# Shaping a nanobody against the Arabidopsis protein At4g08455

A glutamine on one of the target's helices sat at the heart of the site, hydrogen-bonded to the binder's backbone and flanked by its aromatic rings. The target was the BTB/POZ domain-containing protein At4g08455 from Arabidopsis thaliana, and the binder was a 125-residue nanobody. All structures and effects on binding were computed, not measured.

Target sequence: MRCISCREEYLPRNAGTCKECYVEAGETEEELKREIDDLKAKVAFLRLSSSLDHGTSSTSRSFTDVVLIASEDNAGSPPIPAHKSVLVSRSPVFKAMLENEMEESLSGTIKISDVSYDALRTFVYYLYTAEACLDEQMACDLLVMSEKYQVKHLKSYCERFLVTKLSPDNSLMTYAFAHQHNAKHVLDAALSQIVENMDKLTKREEYMELVEKDPRLIVEIYEAYLSKQVNTAAGGTSTSKTS

Starting nanobody: EVQLVESGGGLVQPGGSLRLSCAASRFTFSKFAMYWVRQAPGKGLEWVSEIRQDGSYTKYPDSVKGRFTISRDNAKNTLYLQMNSLRPEDTAVYYCAAGSYRSFPSGTKQYFDFRGQGTLVTVSS

Numbering runs sequentially along each chain, without an antibody scheme. Each variant was compared with the parent sequence, the best design up to that point.

## The CDR2 and CDR3 loops around target Q180 and D214

Set against the parent sequence, the Q53N variant was predicted to bind far more weakly. Q53, in CDR2, had hydrogen-bonded to target D214. Asparagine keeps the amide but is one carbon shorter, so it may have fallen short, though no reliable complex emerged to confirm this.

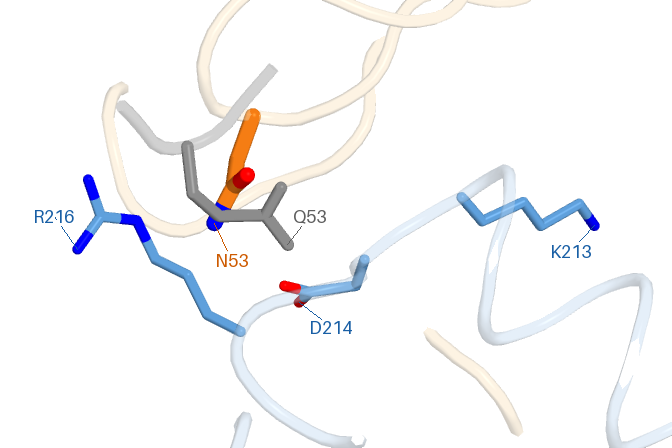
Q53N near target K213, D214 and R216, with the old side chain gray, the new one orange and target residues blue. These views use one predicted model apiece and draw its polar contacts as dashes; the text counts only contacts that most of the models share.

The paired CDR3 changes S100A and Y101W amounted to a large loss in predicted binding. S100 had only grazed target Q180, the central glutamine. Y101 had nestled among target A176, F177, Q180, L210 and L217 while hydrogen-bonding to D214. The variant could not be placed with confidence. Tryptophan, bulkier and lacking the hydroxyl, was the likelier culprit, but neither change was tested alone.

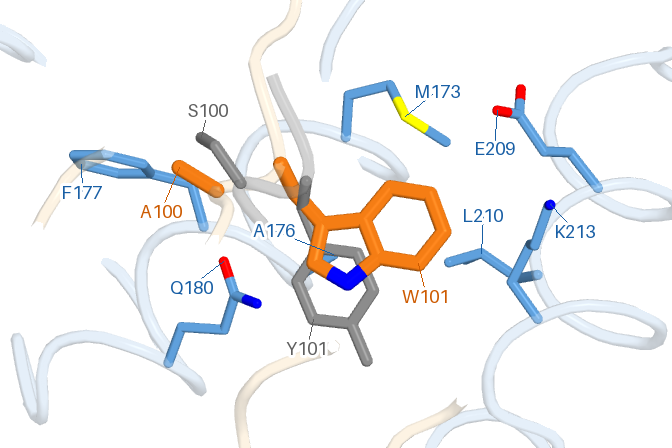
S100A and Y101W, with target residues including A176, F177, Q180 and L210.

The variant combining Y101W with F104M was one to drop, with far worse modelled binding. F104, also in CDR3, had lain against target M173, E209, L210 and K213. No dependable pose remained to show whether flexible methionine could replace that ring. Y101W was common to both rejected pairs, which strengthened the suspicion against it.

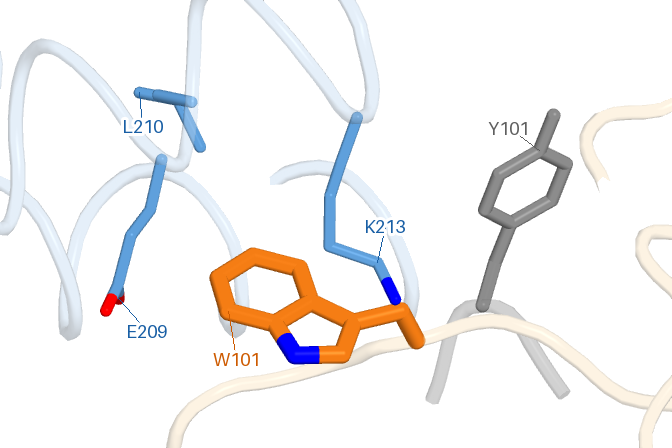
Y101W near target E209, L210 and K213, with the old binder overlaid on the new pose.

## The flank around target K148 and H181

Once F114Y was made, the binder was expected to grip more tightly than the parent sequence, and the change was carried forward. At the end of CDR3, phenylalanine had rested on target V144 and H181. Tyrosine instead leaned on target K148 and hydrogen-bonded to E147, suggesting that a hydroxyl suited this charged edge. Binder S106 also gained hydrogen bonds to target E209, and the backbone of binder D113 bonded to target K148.

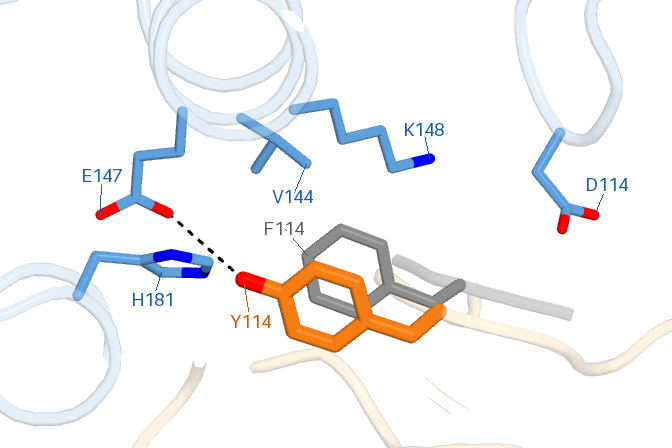
F114Y among target D114, V144, E147, K148 and H181.

With K31I, the binder's predicted hold loosened sharply. This CDR1 lysine had lain along target H179 and Q180, hydrogen-bonding to N182 and the H179 backbone. Isoleucine's branched, nonpolar side chain cannot form such bonds, which may explain why no convincing pose was found.

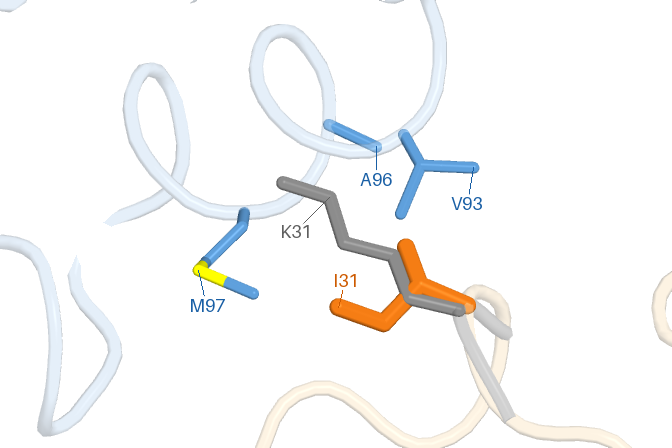
K31I with target V93, A96 and M97, the old binder superimposed on the new pose.

According to the prediction, the D113L variant bound far worse than the parent sequence. In CDR3, D113 had touched target V144 and hydrogen-bonded to H181, besides its backbone bond to K148. The new complex was too uncertain to interpret, but leucine probably deprived the histidine of a polar partner.

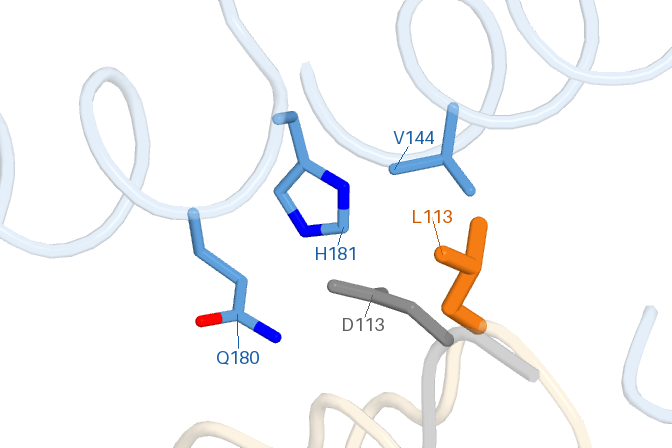
D113L beside target V144, Q180 and H181.

## From target Q180 across to E212 and K213

Compared with the parent sequence, the variant carrying F32Y and R52S was computed to bind tighter, and both changes were kept. In CDR1, the ring at position 32 stayed on target Q180 but left H181. In CDR2, arginine had bonded to the target's E212 backbone and touched P215, whereas serine met K213. Binder Y57 settled onto target E212 and K213, perhaps using the freed space, and binder R102 reached target V144. Neither change could be credited alone.

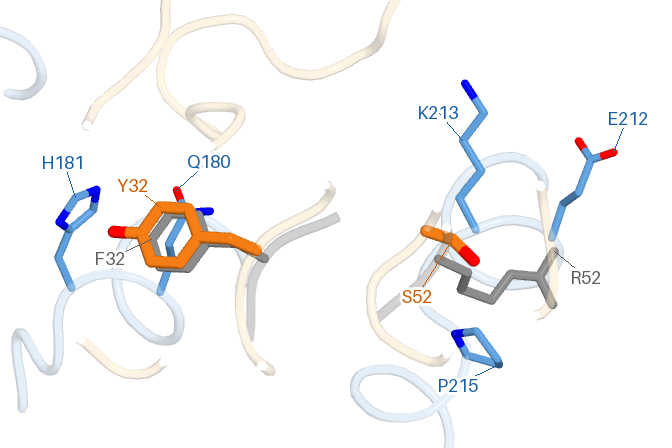
F32Y and R52S with target Q180, H181, E212, K213 and P215.

As modelled, S100M was a heavy loss for binding. The small CDR3 serine had merely brushed target Q180, so lost contacts did not explain the result. Methionine may have crowded the interface or bent the loop, though there was no trustworthy pose to check.

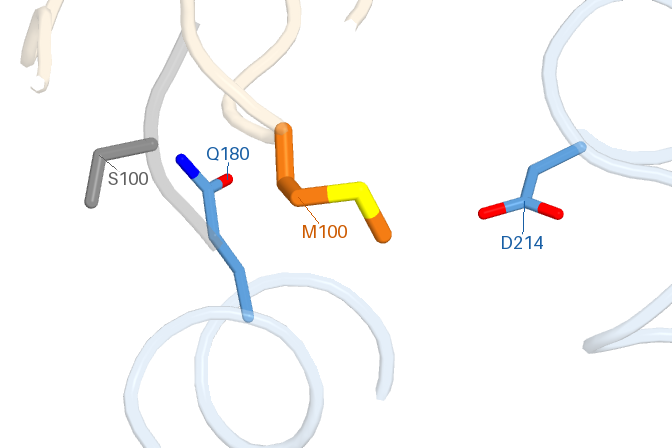
S100M near target Q180 and D214, with the old binder overlaid on the new pose.

The Y57K variant was set aside, its predicted binding probably worse. Tyrosine had covered target E212 and K213, while lysine touched only E212. Target K213 also lost its salt bridge with binder E50 and its contact with S52, although binder Y101 now touched it. An extra positive charge may have been unwelcome beside that lysine.

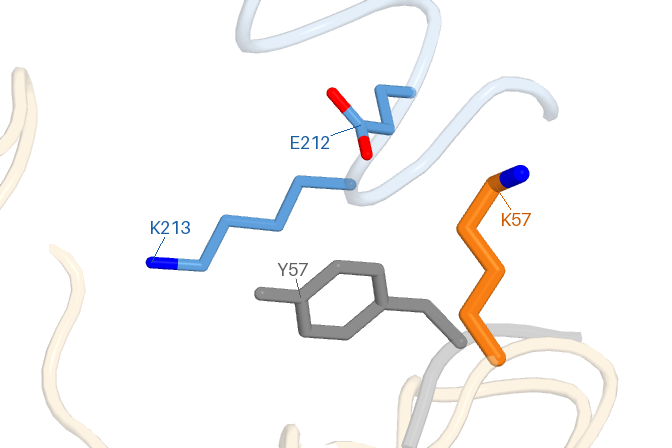
Y57K next to target E212 and K213.

Once Y32N was made, the expected grip was far looser than that of the parent sequence. Asparagine still touched target Q180 and even added a hydrogen bond to it, but the binder shifted. Despite some new contacts elsewhere, binder K31 lost its bond to the target's H179 backbone, and S52 and R102 parted from target K213 and V144, respectively. A ring here, whether phenylalanine or tyrosine, seemed to help seat the loops.

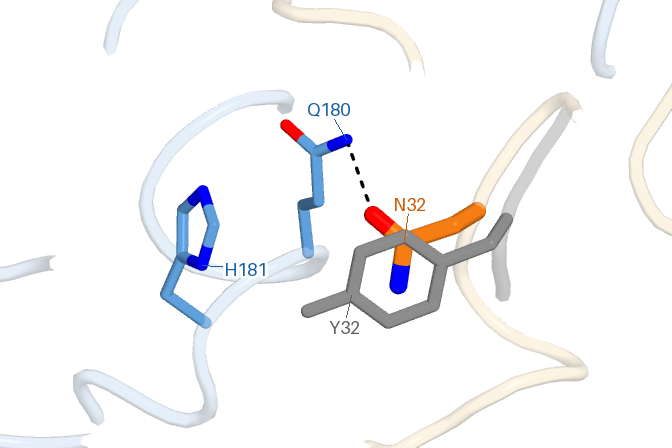
Y32N beside target Q180 and H181.

## CDR3 against the helix bearing target T174 and F177

With S103A, the modelled hold tightened, and the change joined the parent sequence. Serine had found no consistent partner, whereas alanine rested against target T174, plausibly because a methyl group suited this largely nonpolar patch. The loop's other contacts changed too. S100 gained a hydrogen bond to target H181 and Y101 added packing against target M173 and D214, while R102 left target V144 and F104 left target M173 and E206.

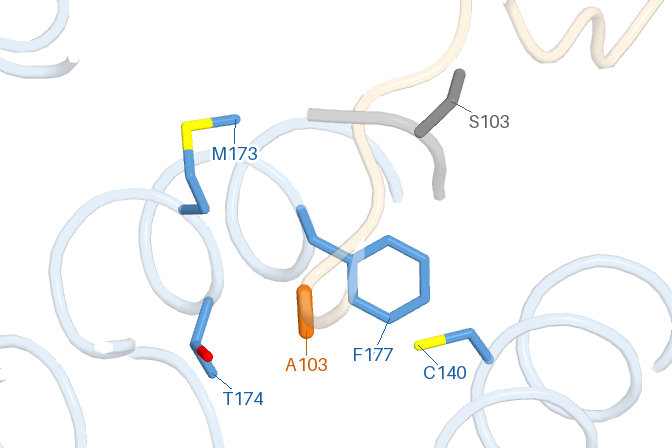
S103A with target C140, M173, T174 and F177, the old binder superimposed on the new pose.

By the prediction, the Y101R variant bound far worse than the parent sequence. Tyrosine had filled a mostly hydrophobic pocket that included target M173, F177, L210 and L217. Arginine could in principle pair with target D214, but no credible complex formed, suggesting that a flexible, charged chain was a poor substitute for the ring.

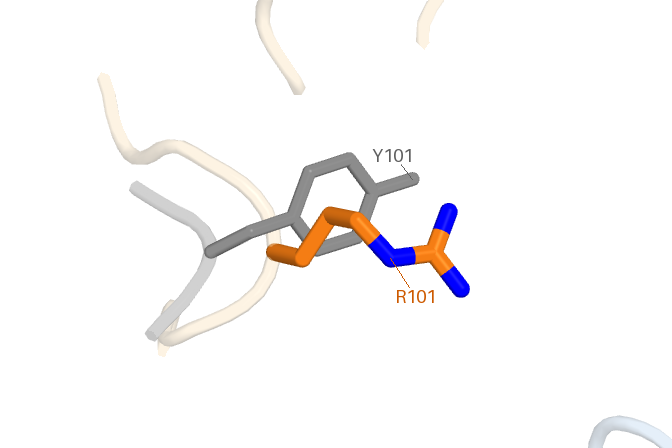
Y101R with the old binder overlaid on the new pose and no target residue near enough to draw.

Next to the parent sequence, the Y101H variant was predicted to bind much more weakly. Its placement was also uncertain. Histidine retains a ring but is smaller and more polar, so it probably could not both fill the pocket and reach target D214 as tyrosine had.

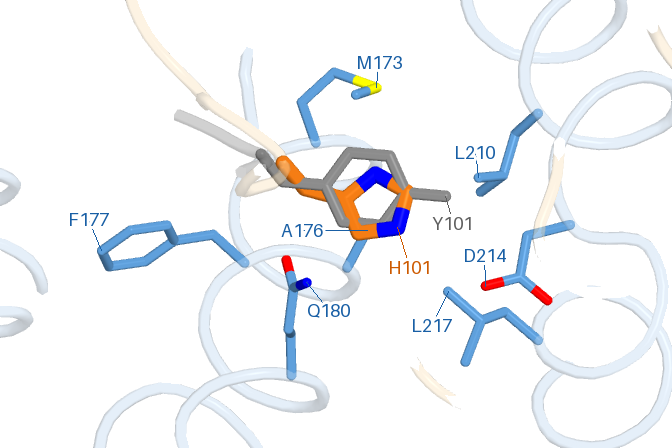
Y101H among target M173, A176, F177, Q180, L210, D214 and L217.

R102W came out as a large loss for computed binding. Arginine had stretched across target C140 and F177 to form a salt bridge with D141. Tryptophan yielded no reliable pose, plausibly because it offered rigid bulk without the matching charge.

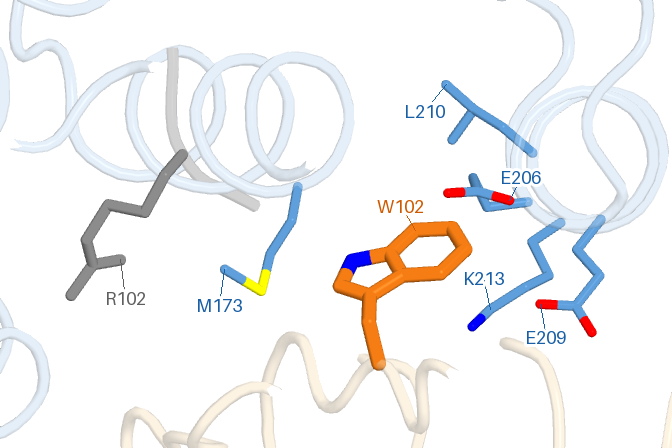
R102W with target M173, E206, E209, L210 and K213, the old binder superimposed on the new pose.

## The whole interface

The best design carried F32Y, R52S, S103A and F114Y, and was predicted to bind far better than the start, with a confidently modelled interface.

Final nanobody: EVQLVESGGGLVQPGGSLRLSCAASRFTFSKYAMYWVRQAPGKGLEWVSEISQDGSYTKYPDSVKGRFTISRDNAKNTLYLQMNSLRPEDTAVYYCAAGSYRAFPSGTKQYFDYRGQGTLVTVSS

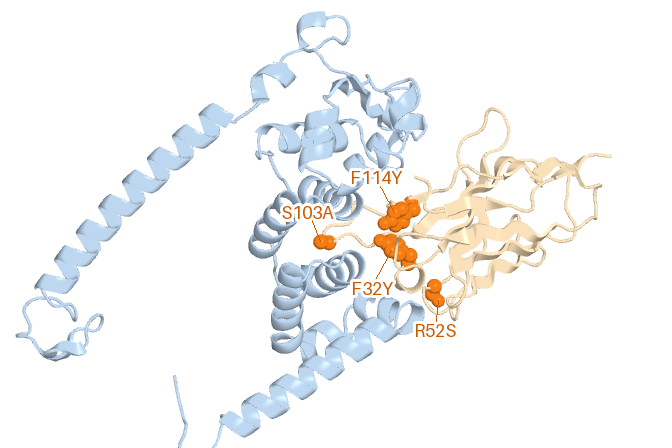
The final complex, with the target pale blue, the binder pale orange and side chains that differ from the start as orange spheres.

The predictions favored a binder anchored by CDR3, with tyrosine at 101 filling the pocket and bonding to target D214, arginine at 102 pairing with target D141, and aspartate at 113 meeting target H181. Around that core, they favored long polar side chains, lysine at 31 and glutamine at 53, along with an aromatic ring at 32 and probably at 57.

Small residues suited binder positions 100 (serine) and 103 (alanine), and tyrosine suited 114. Serine at 52 was supported only together with tyrosine at 32. The models argued against replacing the pocket tyrosine, adding bulk at 100, or trading polar partners for hydrophobic side chains.